Variants of a nanobody designed against a MEKHLA domain-containing protein

The target was a MEKHLA domain-containing protein from Cytophagales.

Target sequence: MQKNIIQHWPGENIIRHSRMLIESYREITGIQLFDTNYSDEYLSCLLYHAPFVVVSHGIEADPVFNYGNLTAQQLWHIDWEQFTTMPSRLSAEPERAEDRQRLLDEAATHGFISNYTGIRISSKGQRFKIEQVLLWNLKNNSGEKIGQAALFRNWTNVK

Starting nanobody, numbered sequentially rather than by an antibody scheme: EVQLVESGGGLVQPGRSLTLSCAASGFTFEILTEGWYRQAPGKQRELVAAILGDRTFYADSVKGRFTISRDNAKNSIYLQMNSLRPEDTALYYCARIYYPDGIIYEVWGQGTQVTVSS

Predicted structure:
Amino acid sequence: MQKNIIQHWPGENIIRHSRMLIESYREITGIQLFDTNYSDEYLSCLLYHAPFVVVSHGIEADPVFNYGNLTAQQLWHIDWEQFTTMPSRLSAEPERAEDRQRLLDEAATHGFISNYTGIRISSKGQRFKIEQVLLWNLKNNSGEKIGQAALFRNWTNVK
Amino acid sequence: EVQLVESGGGLVQPGRSLTLSCAASGFTFEILTEGWYRQAPGKQRELVAAILGDRTFYADSVKGRFTISRDNAKNSIYLQMNSLRPEDTALYYCARIYYPDGIIYEVWGQGTQVTVSS
């Protein structure tokens, strides 16, 4: 079975979405992931192949991932098509109550969540712990929430 | 421990060609992208050409005139610059973006001067 590799990210919608992810990350953190003088196509390729995980979903009632870079796809053992048809809730274990309360408190205070930790489950059933995760809201030009993104660099397999 | 060394710059007449070379040493880890950048006096440094995986990217101002290539055996990249123009005059750097521990780092060479004038 032939894997669906790099060919799906260069669509105009994905290129524009990639710019939004990079810019919103900078707005929240003050950190510029890549030089903004690069073309939008090059920026989208850099984000897609970055060694950290970037994912996002929309605001529908049961949000489905609308982005997952190559590292995310490899970590979850699914390709782009599978990733972008998966409800985000199916990739995670339920949070402990005290952990959830800490997340809610941080979100209310800052408008984003930093240092999030959680357990995710790949398509192969492998559990892995994600750490130092930034979760942030995606907004349109009018300031309305249109989704949520996450970025993390650290994960470890768990039994 | 990682090092990039550029060579091949010089003074040339408009319409002529040059080949820049960038030799890398001390790399024992994966790279995300590598390429050539240039900076003219008083201007911001700009991307000229890059290799990411099996794809290449070029600044619009150099498309069709410049070609980036890689020789893995020599751990080197090259920039073939044809039909040179005075506006190509700049200090040319090679750079790599790499991630030995999941964090992105940049390493830059010292630069090699290209001057195009009659």

All structures and effects described here are computational predictions, and none was tested in the laboratory.

In round 1, the change L52F in the binder's CDR2 was predicted to be harmful relative to the starting design. Leu52 had rested against the target's helical residues Cys45, Leu46 and His49, whereas the variant could not be placed reliably on the target. A rigid aromatic ring may have been too bulky for a surface that suited leucine.

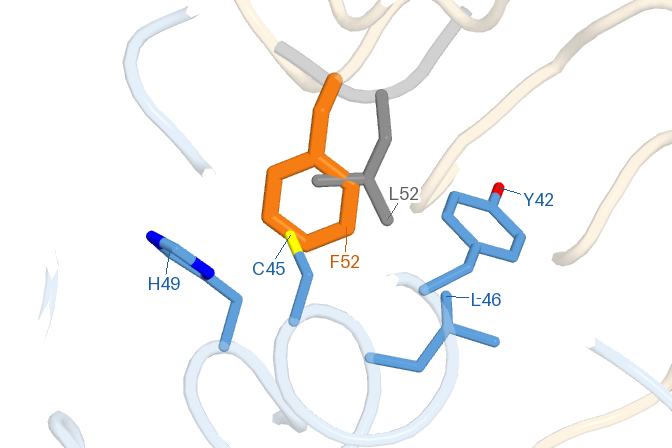
L52F beside target Tyr42, Cys45, Leu46 and His49, with the old side chain in gray, the new one in orange and target residues in blue. Here and below, any dashes link polar atoms that lie close in one sampled model; the text goes by what most predictions agree on, which may be fewer bonds.

Round 2 tried F57W, also in CDR2, and it too was predicted to be harmful. The binder's Phe57 had lain against Glu41, Tyr42 and Cys45 on the same helical stretch of the target. Tryptophan kept the aromatic character but gave no dependable binding geometry, perhaps because its larger ring system fitted less well.

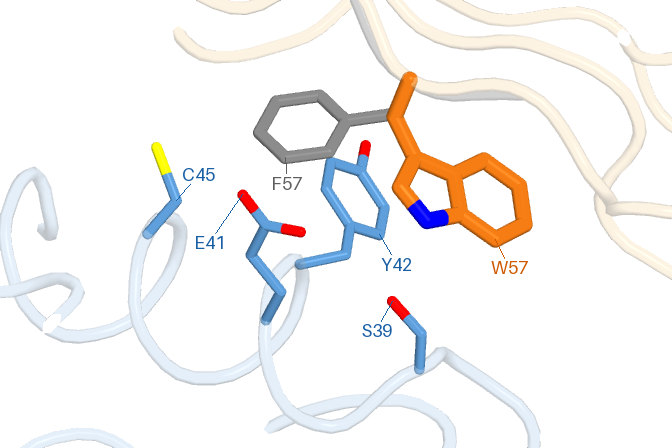
F57W laid onto the earlier design's pose, with target Ser39, Glu41, Tyr42 and Cys45.

F57L, in round 3, was likewise predicted to be harmful. The modelled complex was too uncertain to show whether leucine retained any contact with target Glu41, Tyr42 or Cys45. Hydrophobicity alone seemed insufficient here, and the flat face of the phenyl ring may have mattered.

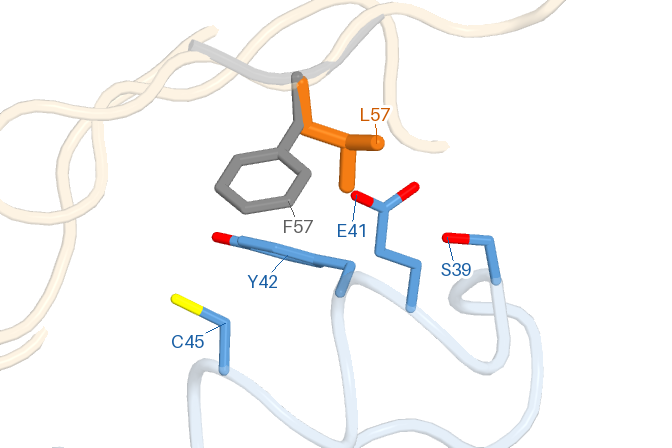
F57L superimposed on the earlier design's pose, near target Ser39, Glu41, Tyr42 and Cys45.

Round 4 moved to CDR1 with L32I, which was predicted to be harmful. The binder's Leu32 had contacted target Leu46 and His49, but no trustworthy arrangement emerged with isoleucine. Because the two side chains are isomers, the result suggested a sensitivity to shape, with branching next to the backbone less well tolerated.

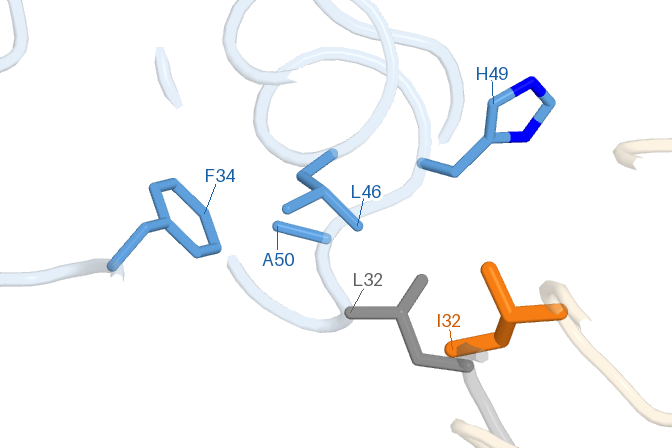
L32I with target Phe34, Leu46, His49 and Ala50.

The prediction for F57V in round 5 was again harmful, and the variant's position on the target was unresolved. Valine was probably too short to span target Glu41, Tyr42 and Cys45 as the ring had. Phenylalanine thus ranked above one larger aromatic and two smaller aliphatic replacements, consistent with a need for both its size and its shape.

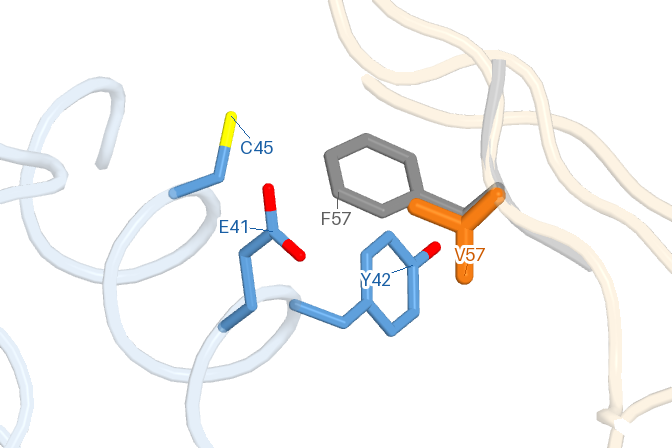
F57V laid onto the earlier design's pose, beside target Glu41, Tyr42 and Cys45.

In round 6, Y99M in CDR3 was predicted to be harmful. The binder's Tyr99 had leaned on Pro51 in a target loop, while the methionine variant lacked a reliable docked structure. Aromatic rings often pair well with proline, and a flexible chain may have been a poor substitute.

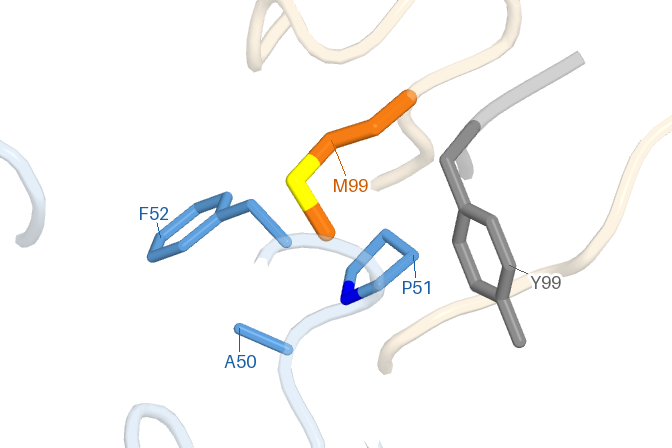
Y99M near target Ala50, Pro51 and Phe52.

Y99R followed in round 7 and was also predicted to be harmful. Arginine replaced the ring next to target Pro51 with a long, charged side chain, plausibly ill suited to that nonpolar patch, although the model was too uncertain to assign new contacts. The starting design remained the incumbent.

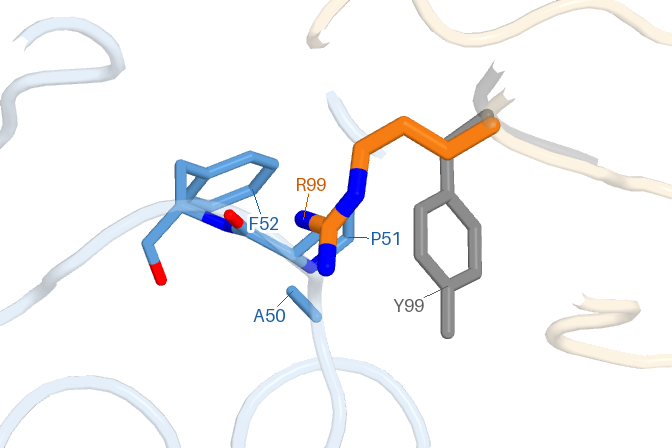
Y99R superimposed on the earlier design's pose, with target Ala50, Pro51 and Phe52.

Round 8 introduced I103Y in CDR3, a change predicted to be very helpful. The binder's Ile103 had made no consistent contact with the target, whereas Tyr103 lay against the target loop residue Arg153. An aromatic ring can associate with both the aliphatic stem and the charged end of arginine, and this added contact probably underlay the gain. The variant became the incumbent.

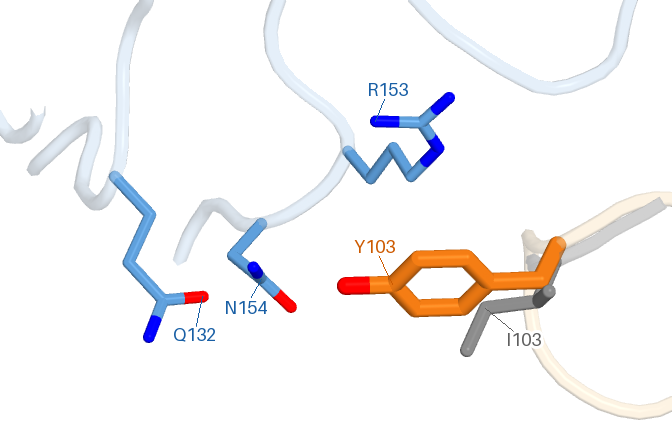
I103Y with target Gln132, Arg153 and Asn154.

In round 9, the neighboring change I104W was predicted to be very harmful. The binder's Ile104 had fitted against target Phe34, Pro51 and Phe52; tryptophan kept Phe34 and reached Leu46, but gave up the other two. The incumbent's packing was also lost elsewhere, between binder Leu32 and target Phe34, binder Thr33 and target Tyr42, and binder Arg55 and target Cys45. These scattered losses suggested that the bulky indole had shifted the nanobody on the target.

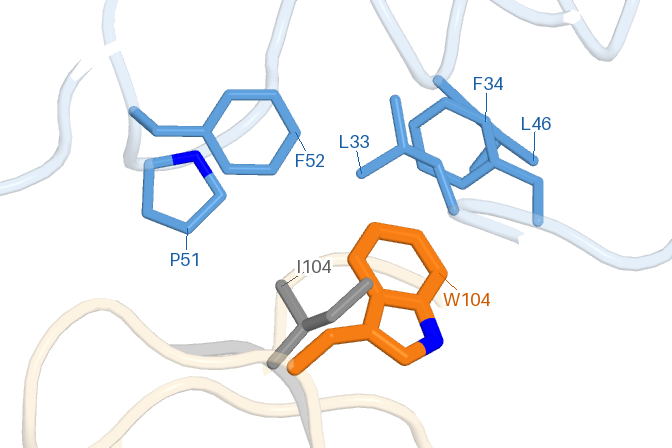
I104W among target Leu33, Phe34, Leu46, Pro51 and Phe52.

Round 10 tested L32F, which was predicted to be strongly harmful. In the incumbent, Leu32 touched target Phe34, Leu46 and His49, but with phenylalanine no binding mode could be assigned with confidence. Together with the isoleucine result, this pointed to a site that accepted neither extra bulk nor altered branching.

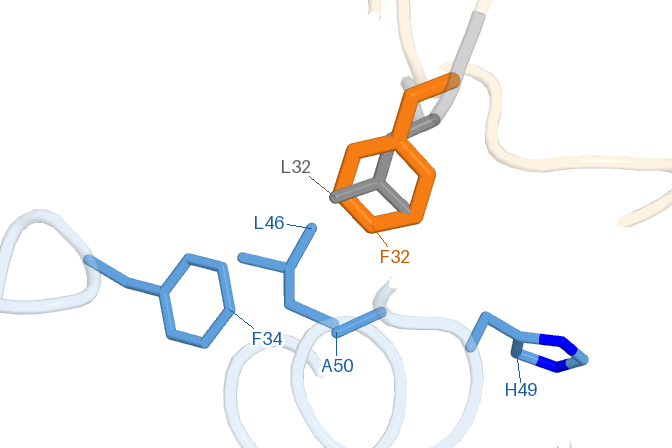
L32F beside target Phe34, Leu46, His49 and Ala50.

I97L, made in CDR3 in round 11, was predicted to be helpful. The binder's Ile97 had no persistent partner on the target, and leucine only grazed target Phe34. So faint a contact did not fully explain the gain, which might also have involved the conformation of CDR3. The change was carried forward, making I97L+I103Y the incumbent.

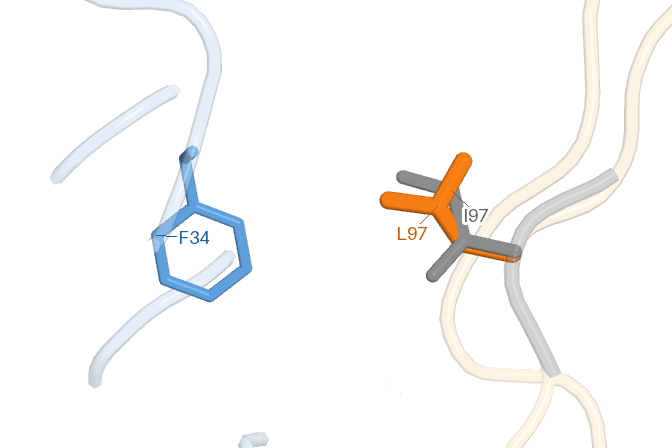
I97L and target Phe34.

In round 12, L97S was predicted to be very harmful. Serine lost the marginal contact with target Phe34. In addition, binder Leu32 came away from target Phe34 and Leu46, and binder Thr33 lost its hydrogen bond to target Tyr42. Position 97 therefore appeared to support the CDR1 contacts, a role that a small polar residue could not fill and that leucine may have served better than isoleucine.

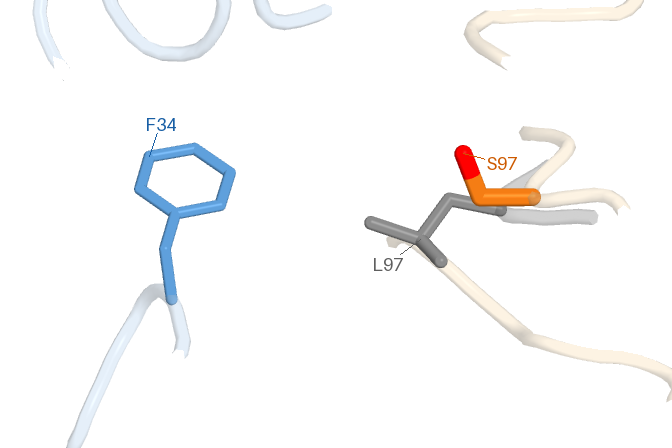
L97S and target Phe34.

Round 13 examined Y103G, and the predicted effect was strongly harmful. Removing the side chain abolished the contact with target Arg153, and glycine may also have made the loop more flexible. Neither isoleucine nor glycine had engaged the target steadily from this position, which supported a direct contribution from the tyrosine ring.

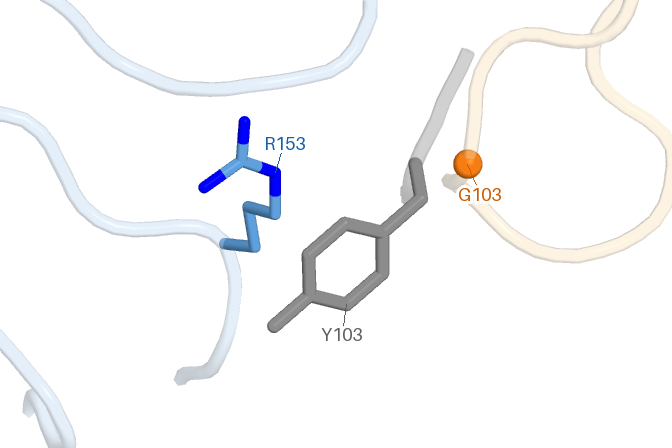
Y103G and target Arg153.

G102N, the CDR3 change in round 14, was predicted to be helpful. The binder's Gly102 had only brushed target Pro51, Phe52 and Arg153. Asparagine formed a hydrogen bond to the backbone of target Arg153 and settled against both that residue and Trp155. Its short amide side chain seemed well matched to an available main-chain group, anchoring the loop beside binder Tyr103. The change joined the two already in the incumbent.

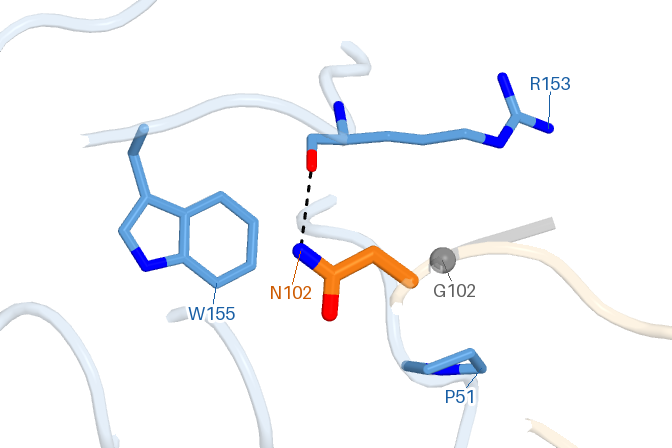
G102N with target Pro51, Arg153 and Trp155.

In round 15, N102I was predicted to be very harmful. Isoleucine still touched target Arg153, but the backbone hydrogen bond and the contact with target Trp155 both disappeared. Since isoleucine is of broadly similar size but nonpolar and branched near the backbone, the advantage of asparagine probably came from its amide and its shape rather than from simply filling space.

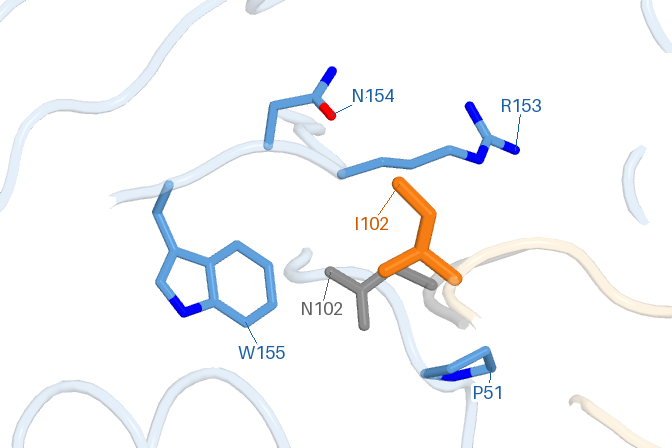
N102I near target Pro51, Arg153, Asn154 and Trp155.

Round 16 tried Y99F, which was predicted to be harmless, leaving the design about level with the incumbent. Phenylalanine met target Pro51 just as tyrosine had. Alongside the methionine and arginine results in the starting background, this implied that the ring mattered and the hydroxyl was dispensable. The incumbent kept Tyr99.

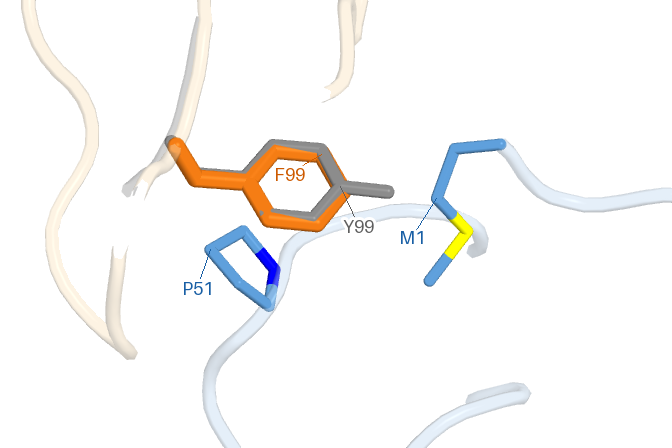
Y99F with target Met1 and Pro51.

The best design overall was I97L+G102N+I103Y, which ranked far above the starting nanobody and had a confidently predicted interface.

Final nanobody sequence: EVQLVESGGGLVQPGRSLTLSCAASGFTFEILTEGWYRQAPGKQRELVAAILGDRTFYADSVKGRFTISRDNAKNSIYLQMNSLRPEDTALYYCARLYYPDNYIYEVWGQGTQVTVSS

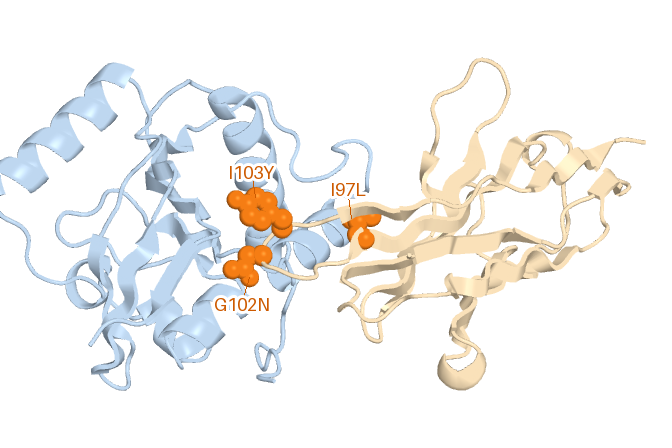
The whole final complex, with the target in pale blue, the binder in pale orange and the side chains that differ from the start as orange spheres.

Taken together, the predictions favored a binder that covered both the target's helical face from Glu41 to His49 and the loops around it. On the helix, they preferred leucine at binder positions 32 and 52 and phenylalanine at 57. Binder Thr33 and Tyr37 added hydrogen bonds to target Tyr42 and Tyr38, respectively, binder Leu47 and Ala50 lay against target Tyr42, and binder Arg55 formed a salt bridge with target Glu41. These five positions were never varied, so their preferences remained unknown.

In CDR3, the predictions favored a supporting leucine at 97, tyrosine or phenylalanine at 99 against target Pro51, asparagine at 102 to bond with the backbone of target Arg153, tyrosine at 103 against that same arginine, and isoleucine at 104 for target Phe34, Pro51 and Phe52. They argued against larger aromatic side chains at binder positions 32, 52, 57 and 104, altered branching at 32, and loss of the ring at 57, 99 or 103. They also disfavored a small polar residue at 97 and a nonpolar replacement for the amide at 102.